# Fitting a helical minibinder to a PadR-family regulator

The surface covered by this binder consists of an arginine-bearing loop and an adjoining, largely hydrophobic helical face. It belongs to a transcription regulator from Actinomycetes, a PadR N-terminal domain-containing protein.

Target sequence: MSIRNGLLALLAERPMYGYQLRAEFESRTGSTWPLNIGQVYTTLRRLERDGLVEGDEDPGPQAPAGGEGRGIVYRLTAAGHAAARNWWTKPVSRRTAGRDELAIKLALAVTEARR

Starting binder sequence: SEKIERLLPAILKSDDAFDAVKAKYDKAVKDGSSSEIINSLSSSLYTLDDLSIKLQIEFMAEVEASN

Folding the sequences together gives this model.
Amino acid sequence: MSIRNGLLALLAERPMYGYQLRAEFESRTGSTWPLNIGQVYTTLRRLERDGLVEGDEDPGPQAPAGGEGRGIVYRLTAAGHAAARNWWTKPVSRRTAGRDELAIKLALAVTEARR
Amino acid sequence: SEKIERLLPAILKSDDAFDAVKAKYDKAVKDGSSSEIINSLSSSLYTLDDLSIKLQIEFMAEVEASN
């Protein structure tokens, strides 16, 4: 199932490294959808191709230690912010989308409200 | 909010009901059940989807108001 809209929604809250994005997604969805880092980067590459996300080298204090990963911080473009807002404003129809998209959306909505 | 606490379980219940009816619909199609049975199940899926959509609109409005 597509995790695309969930990742857009998280990046709309703040820019993140890929490993942070994976951890945040699993934390906010209660680990119901285990997400490997390869799925995250594959989705980010597609979002970049579509003009919704951009990545920058940013080897700051939160960057992966020891040079094992890449110090790339991801953020939404203006089009990415518009897509995230559109996703939030449109209800999920079970006739056109799977249960996973609705469940992810509800989980992200309630964990944002806790802040 | 009290509204969010009511709405979230209601959405989840309508979603569970949708899954149960969808399973019956899929089985009816696979088994070649009568068009009357299939149409009745299809009508139930539309009703549950409409309910879910209405509840989601109210839920998101309440989440927005709480932030």
């Amino acid at each position: 199932m597509s995790i695309r809209n969930g990742l857009l929604a998280l990046l709309a809250e703040r820019p993140m490294y890929g490993y942070q994005l994976r951890a945040e997604f699993e934390s906010r969805t209660g680990s119901t959808w285990p997400l490997n880092i390869g799925q995250v980067y594959t989705t980010l590459r597609r979002l970049e191709r579509d003009g919704l996300v951009e990545g920058d080298e940013d080897p700051g204090p939160q960057a992966p230690a020891g040079g094992e990963g890449r110090g790339i911080v991801y953020r939404l473009t203006a089009a990415g912010h518009a897509a995230a807002r559109n996703w939030w404003t449109k209800p999920v129809s079970r006739r056109t989308a799977g249960r996973d998209e609705l469940a992810i959306k509800l989980a992200l909505a309630v964990t944002e409200a806790r802040r | 909010s009290e509204k969010i606490e009511r709405l979230l379980p209601a959405i989840l219940k309508s979603d569970d009901a949708f899954d149960a009816v969808k399973a019956k619909y899929d089985k009816a199609v696979k088994d070649g059940s009568s068009s009357e049975i299939i149409n009745s199940l299809s009508s139930s899926l539309y009703t549950l989807d409409d309910l879910s959509i209405k509840l989601q609109i109210e839920f998101m409005a309440e989440v927005e108001a709480s932030n």

The binder has 67 residues, and every residue numbered 88 or higher below belongs to the target. At the start, aspartates on the binder's first helix faced the target's Arg94 and Arg99. Its second helix ran along the loop from Pro91 to Arg95 and reached Trp88, Leu102, Leu106, Ala109 and Val110.

The structures and binding effects described here, however plausible, were computed and not measured. Each mutant was compared with the reference, meaning the best design up to that point, which was initially the starting binder.

## 1. D15G and F59N

The binder's Asp15 formed salt bridges with the target's Arg94 and Arg99 and touched Leu102, while Phe59 lay against Leu106, Ala109 and Val110. The mutant was far inferior by the score and was discarded. It had no reliable modelled position on the target. Glycine removes the charge and tends to loosen helices, and asparagine is a poor partner for a hydrophobic patch, so either could have been responsible.

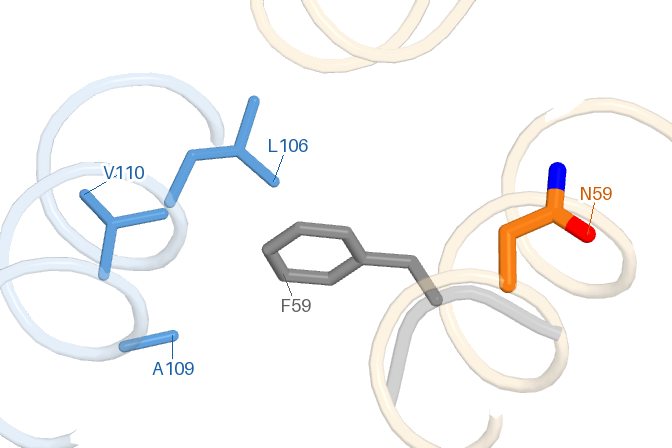
F59N laid onto the reference pose, with the old side chain gray, the new one orange, and target Leu106, Ala109 and Val110 blue. These views use one predicted model apiece and draw its polar contacts as dashes; the description keeps to bonds found in a majority of the models.

## 2. D15I, Y46E and I53E

Asp15 was replaced again, now alongside two residues of the second helix: Tyr46, which rested on Arg95, and Ile53, which rested on Pro91. The modelled interface deteriorated, and the reference stood. Ile15 touched Arg99 and Leu102 but could form no salt bridges, Glu46 found no steady partner, and Glu53 still met Pro91. The lost charge pairing and aromatic packing may both have contributed.

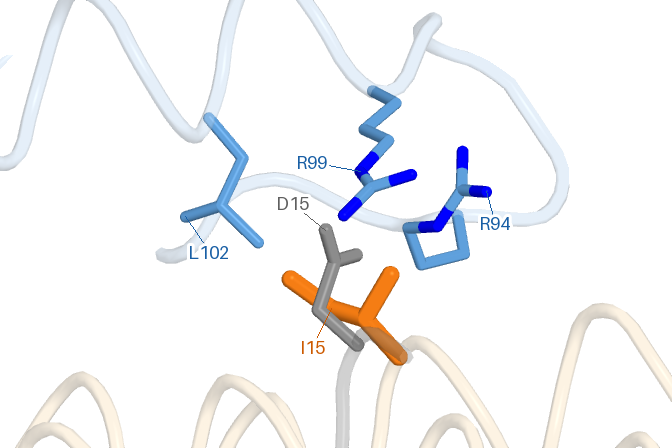
D15I beside target Arg94, Arg99 and Leu102.

## 3. Q56L and N67K

Gln56 nestled among Pro91, Val92 and Leu102 and hydrogen-bonded to the Val92 backbone, whereas the terminal Asn67 only grazed Glu112. This pair underperformed severely in silico and was dropped. No dependable binding arrangement emerged. Leucine is close to glutamine in size but has no side-chain amide to bond with the loop, which makes Q56L the likelier cause.

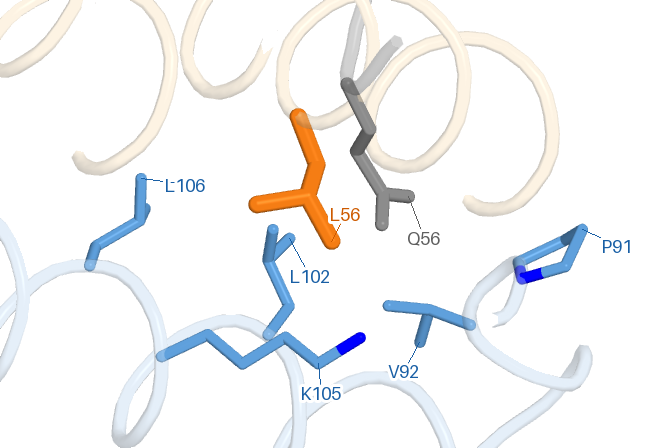
Q56L among target Pro91, Val92, Leu102, Lys105 and Leu106.

## 4. D15E and D19E

Both aspartates sat on the first helix, and each paired with Arg94 and Arg99. Lengthening them gave a mutant that was inferior by the score, so the reference was kept. The glutamates still paired with Arg94, but neither bridged to Arg99. Since the charge was unchanged, the placement of the carboxylates probably mattered.

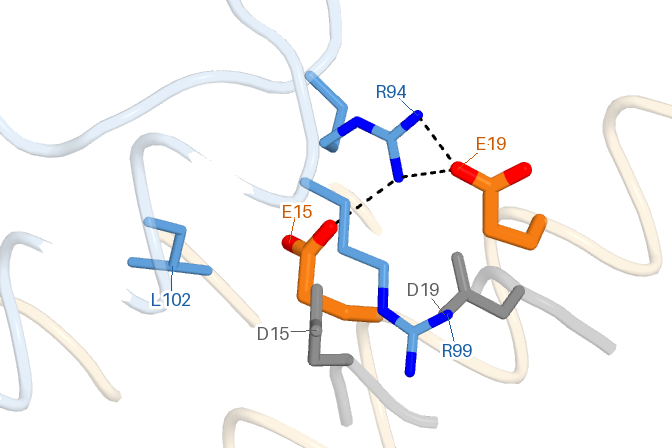
D15E and D19E with target Arg94, Arg99 and Leu102.

## 5. D16N, F18A and I57V

Asp16 made a salt bridge with Arg99, Phe18 lay against Arg94 and Arg95, and Ile57 touched Pro91. The mutant underperformed in silico and was set aside. Asn16 had no lasting contact, Ala18 reached only Arg94, and Val57 scarcely met Pro91. Each substitution gave something up, and new packing by binder residues Ile11 and Asp19 apparently did not compensate.

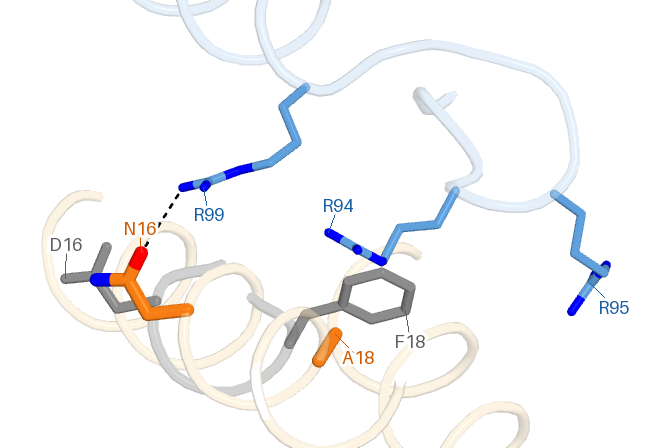
F18A and D16N near target Arg94, Arg95 and Arg99.

## 6. D15S and N67Q

Asp15 bridged Arg94 and Arg99 next to Leu102, and Asn67 brushed Glu112. The modelled interface improved, and this mutant became the reference. Ser15 hydrogen-bonded to Arg94 through both its side chain and its backbone, and the binder's Ile11 gained contact with Leu102. Gln67 remained peripheral.

A small polar residue may fit this spot well while easing repulsion among the binder's clustered acids, with Asp16 and Asp19 still supplying charge. The contacts point to Ser15, although it was not tested alone.

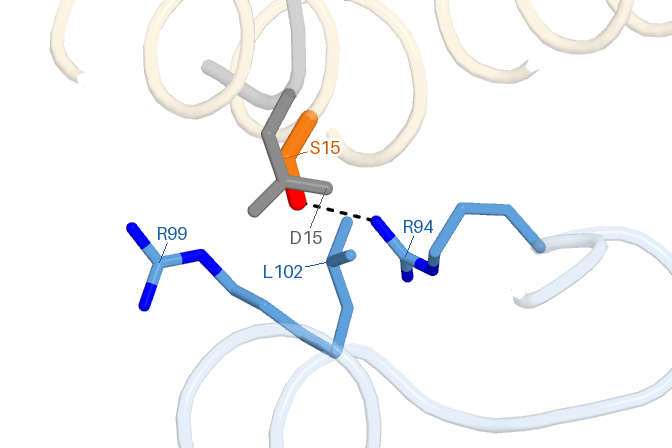
D15S beside target Arg94, Arg99 and Leu102.

## 7. D16N, F18H and I53P

In the new reference, Asp16 paired with Arg99, Phe18 leaned on the loop arginines, and Ile53 met Pro91. By the score this mutant was much inferior, and it was not retained. Asn16 hydrogen-bonded to Arg99, His18 touched Arg94 and Pro53 still met Pro91, but the binder's Asp49 lost Ser93 and Tyr46 lost Arg95. Proline lacks the backbone NH that a helix relies on, so it may have distorted the preceding turns.

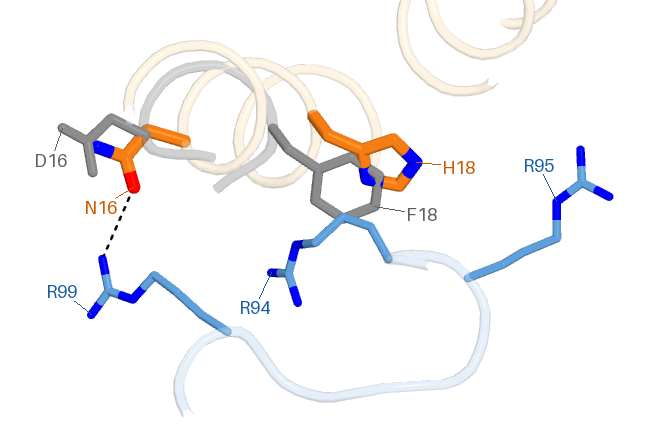
F18H and D16N near target Arg94, Arg95 and Arg99.

## 8. D49E and Q56S

Asp49 hydrogen-bonded to Ser93 and the Arg94 backbone and lay against Arg95, while Gln56 held the Val92 backbone. The modelled interface deteriorated sharply, leaving the reference in place. The binder could no longer be positioned with confidence. Hydrogen bonds demand precise distances, so lengthening one side chain and shortening the other plausibly disturbed both attachments to the loop.

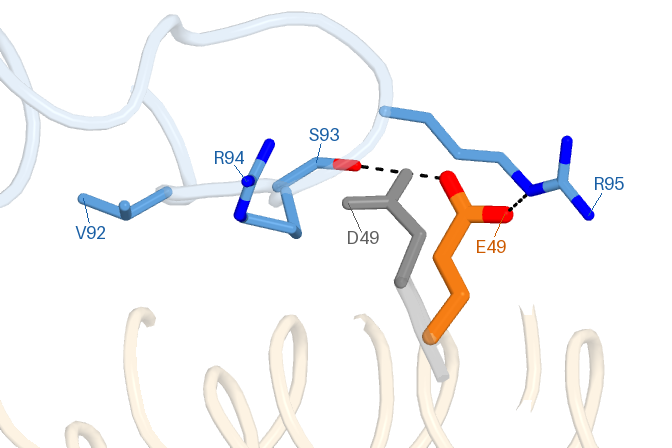
D49E against target Val92, Ser93, Arg94 and Arg95.

## 9. P9K, D50R and V63L

Neither Pro9 in the first helix nor Asp50 in the second had a steady target contact, and Val63 only skimmed Ala109. The mutant outperformed the reference in silico, and all three substitutions were carried forward. Leu63 packed against Ala109 and Ala113, although Phe59 gave up Ala109 and Tyr46 loosened from Arg95. Lys9 and Arg50 found no regular partners.

Alanines leave room on a helix surface, which the longer leucine probably filled. Removing a helical proline may also have helped, but the contributions cannot be separated.

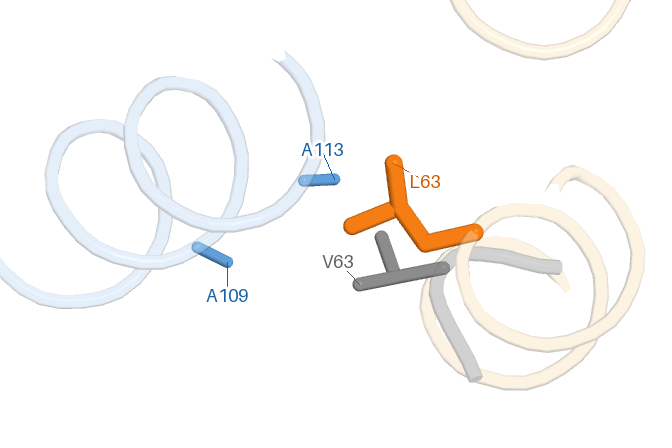
V63L facing target Ala109 and Ala113.

## 10. S15D, I53F and Q56V

Ser15 hydrogen-bonded to Arg94, Ile53 touched Pro91, and Gln56 bonded to the Val92 backbone. Replacing them proved far inferior by the score, and nothing was kept. The prediction offered no trustworthy complex. Aspartate at position 15 had been compatible with the starting interface, so suspicion falls more on valine, which cannot make glutamine's hydrogen bond, or on the bulk of Phe53.

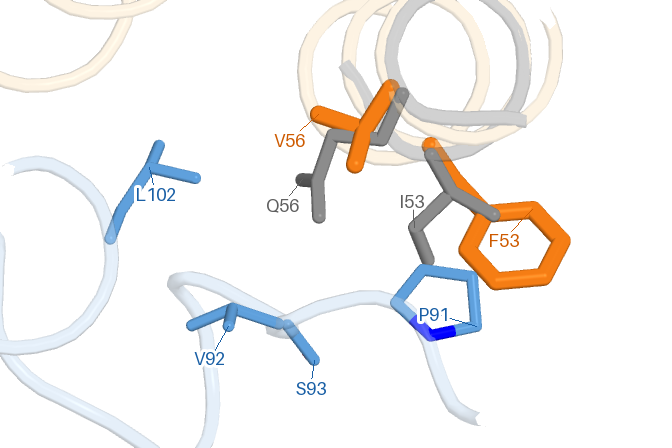
I53F and Q56V laid onto the reference pose, with target Pro91, Val92, Ser93 and Leu102.

## 11. F18Y, D49N and Q56E

Phe18 rested on Arg94, while Asp49 and Gln56 hydrogen-bonded to the loop. All three substitutions roughly preserved shape. The mutant underperformed by a wide margin in silico and was discarded, with its placement on the target uncertain. Glutamate cannot ordinarily donate a hydrogen bond as glutamine does, and asparagine trades an acceptor and a charge for a donor. The loop therefore seems sensitive to chemistry as well as shape.

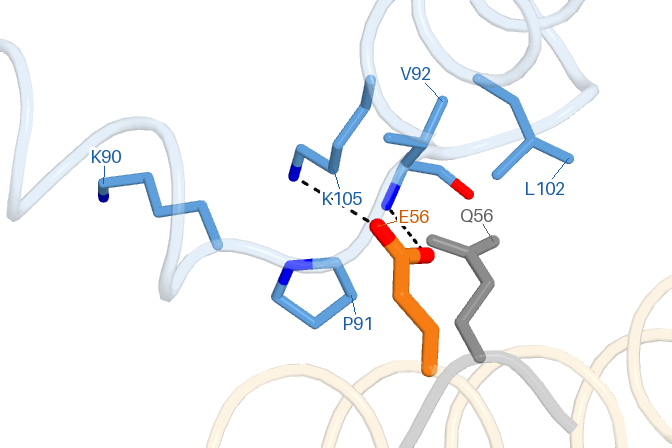
Q56E among target Lys90, Pro91, Val92, Leu102 and Lys105.

## 12. F18L, Y46D and L63V

Phe18 contacted Arg94, Tyr46 by now only grazed Arg95, and Leu63 covered Ala109 and Ala113. The modelled interface deteriorated greatly, so the reference stayed. Leu18 kept Arg94, Asp46 gained a salt bridge with Arg95 and Phe59 regained Ala109, but Val63 hardly reached either alanine. This fits a preference for the longer side chain at position 63, without isolating it. The added salt bridge was not enough to rescue the combination.

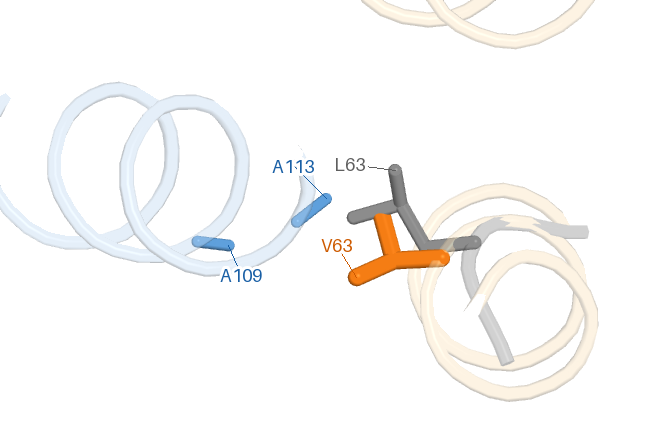
L63V facing target Ala109 and Ala113.

## 13. S52I, E58A and M60F

On the second helix, Ser52 lightly touched Leu102, Glu58 had no steady contact, and Met60 lay against Trp88 and Ala109. This mutant was superior by the score and took over as the reference. Ile52 packed against Arg94, and Phe60 reached Lys105 as well as Trp88 and Ala109. Asp49 gained a hydrogen bond to the Arg95 backbone, while Ala58 stayed uninvolved.

Arginine and lysine have long hydrocarbon stems beneath their charges. Covering these with hydrophobic side chains may explain the gain, though no single substitution can be credited.

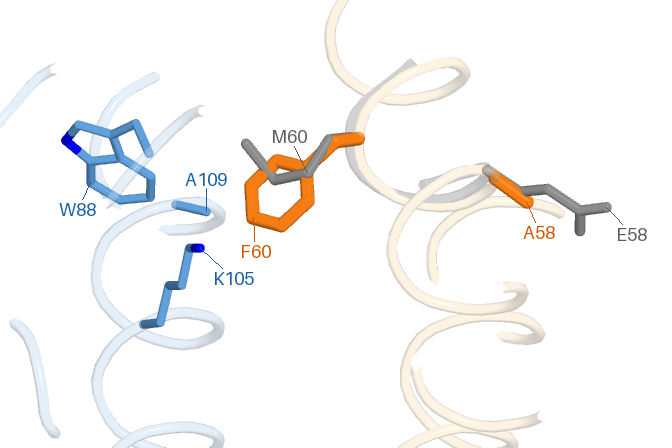
M60F and E58A with target Trp88, Lys105 and Ala109.

## 14. D19I and D49Q

Asp19 paired with Arg94 and Arg99, and Asp49 now bonded to Ser93 and the backbones of Arg94 and Arg95. In silico the mutant underperformed heavily, and both aspartates were retained. No convincing bound arrangement was found. Removing an acid from each helix probably left the basic patch poorly matched, and glutamine may have been too long for the site of Asp49.

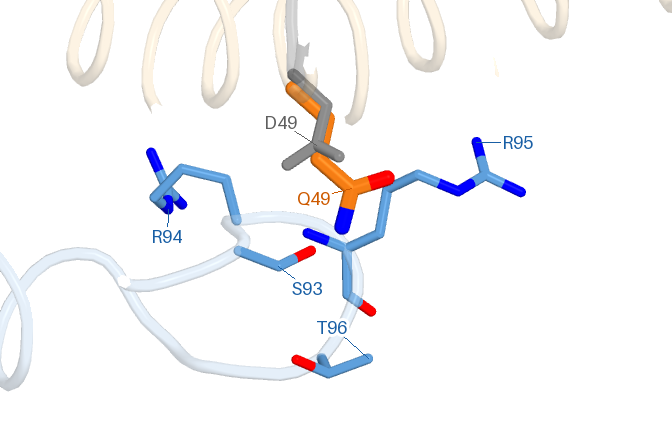
D49Q laid onto the reference pose, with target Ser93, Arg94, Arg95 and Thr96.

## 15. L8A, S15Y and Q56W

Leu8 touched Leu106, Ser15 bonded to Arg94, and Gln56 sat between the loop and Leu102. The result was far inferior by the score and was not adopted. Ala8 still met Leu106. Trp56 extended its packing to Lys105 and Leu106 but lost the Val92 backbone bond, which Tyr15 made instead.

The binder shifted, bringing its Ile4 and Glu5 onto Val110 and pairing Glu5 with Arg114, while Ile11 lost Leu102, Phe18 lost Arg95 and Asp19 lost Arg94. The large aromatics likely displaced it from a better fit.

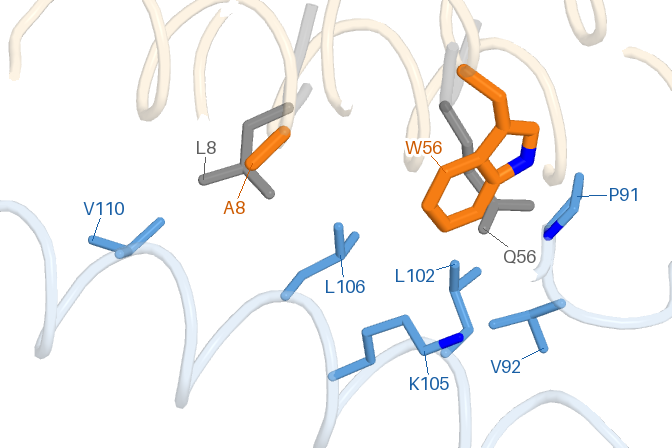
Q56W and L8A with target Pro91, Val92, Leu102, Lys105, Leu106 and Val110.

## 16. I11V, I53L and Q56L

Ile11 packed against Leu102 and Leu106, Ile53 touched Pro91, and Gln56 held the Val92 backbone. A steep deterioration of the modelled interface followed, and the reference was unchanged. As in mutant 3, which shared only Q56L among its substitutions, the binder had no reliable placement. That repetition strengthens the inference that hydrophobic packing cannot replace the glutamine's hydrogen bond.

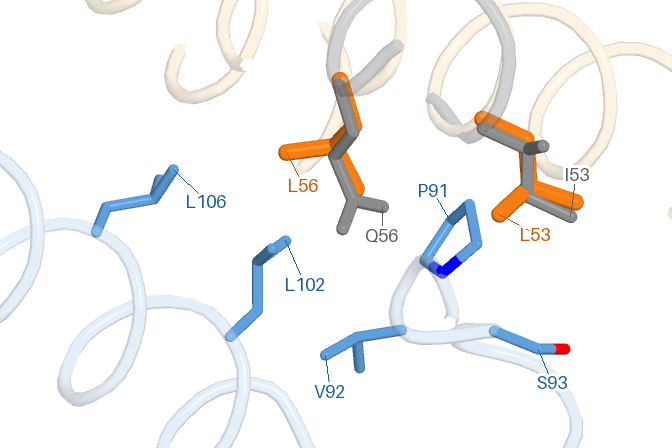
Q56L and I53L laid onto the reference pose, with target Pro91, Val92, Ser93, Leu102 and Leu106.

## 17. S15M, F18W and Q56A

Ser15 bonded to Arg94, Phe18 lay across Arg94 and Arg95, and Gln56 engaged Pro91, Val92 and Leu102. The mutant greatly underperformed in silico and was dropped. Its position on the target was unresolved. Alanine would remove the hydrogen bond and most of the packing at position 56, while methionine and tryptophan may have crowded the arginines.

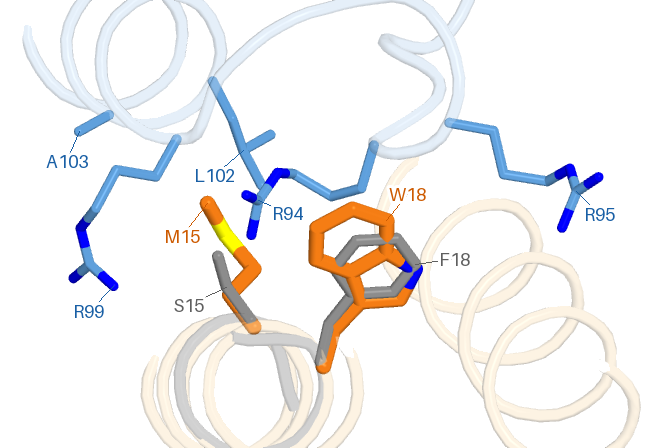
S15M and F18W laid onto the reference pose, with target Arg94, Arg95, Arg99 and Leu102.

## 18. L12M, D49Y and I52W

Leu12 just brushed Leu106, Asp49 hydrogen-bonded along the loop, and Ile52 rested on Arg94. By the score the mutant was far inferior, and the reference held. No credible docking emerged. Tyrosine cannot reproduce a compact carboxylate's bonding, and two large rings a helical turn apart probably left the loop too little room.

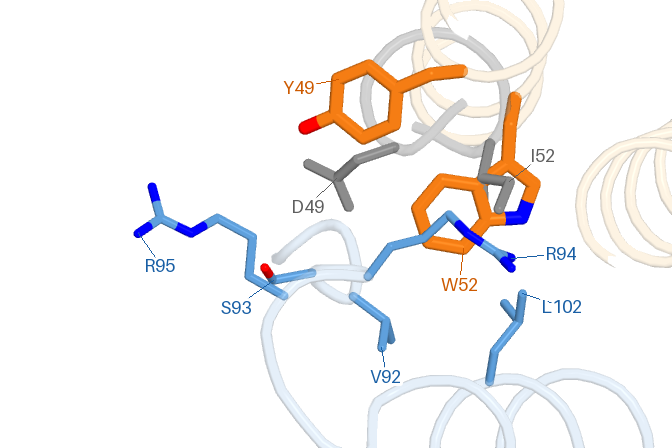
I52W and D49Y with target Val92, Ser93, Arg94, Arg95 and Leu102.

## The resulting design

The best design overall was mutant 13, which carried P9K, D15S, D50R, S52I, E58A, M60F, V63L and N67Q. It was far superior to the starting binder by the score, and its interface was predicted with confidence.

Final sequence: SEKIERLLKAILKSSDAFDAVKAKYDKAVKDGSSSEIINSLSSSLYTLDRLIIKLQIAFFAELEASQ

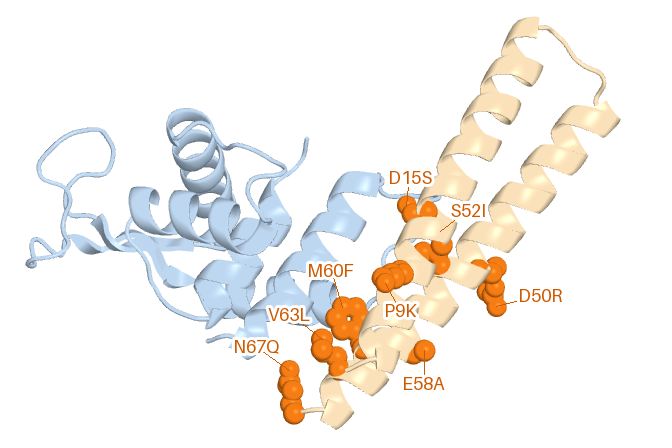
The whole final complex, with the target pale blue, the binder pale orange, and side chains that differ from the start as orange spheres.

## What this target wants from a binder

The predictions favor precise polar contacts with the target's loop: binder Asp49 against Ser93 and the Arg94 and Arg95 backbone, and Gln56 against the Val92 backbone. Every mutant that altered either fared far worse, although each also carried other substitutions. Around Arg94 and Arg99, the favored arrangement has short acids at binder positions 16 and 19 and a small hydrogen-bonding serine at 15, with Phe18 and Ile52 packed against Arg94.

Hydrophobic side chains complete the predicted interface. Binder Leu8, Ile11 and Phe59 cover the patch of Leu102, Leu106 and Val110, while Ile53 and Ile57 meet Pro91. Phe60 spans Trp88, Lys105 and Ala109, and Leu63 also reaches Ala109.

The predictions argue against lengthening or neutralizing the retained interface aspartates, putting large aromatics at positions 15, 49, 52 or 56, making position 59 polar, or introducing proline or glycine into the contacting helices. Since these warnings come from combined substitutions, they are tentative one by one. Overall, the models favor preserving the loop's hydrogen bonds while adding moderate hydrophobic bulk where the fit is loose.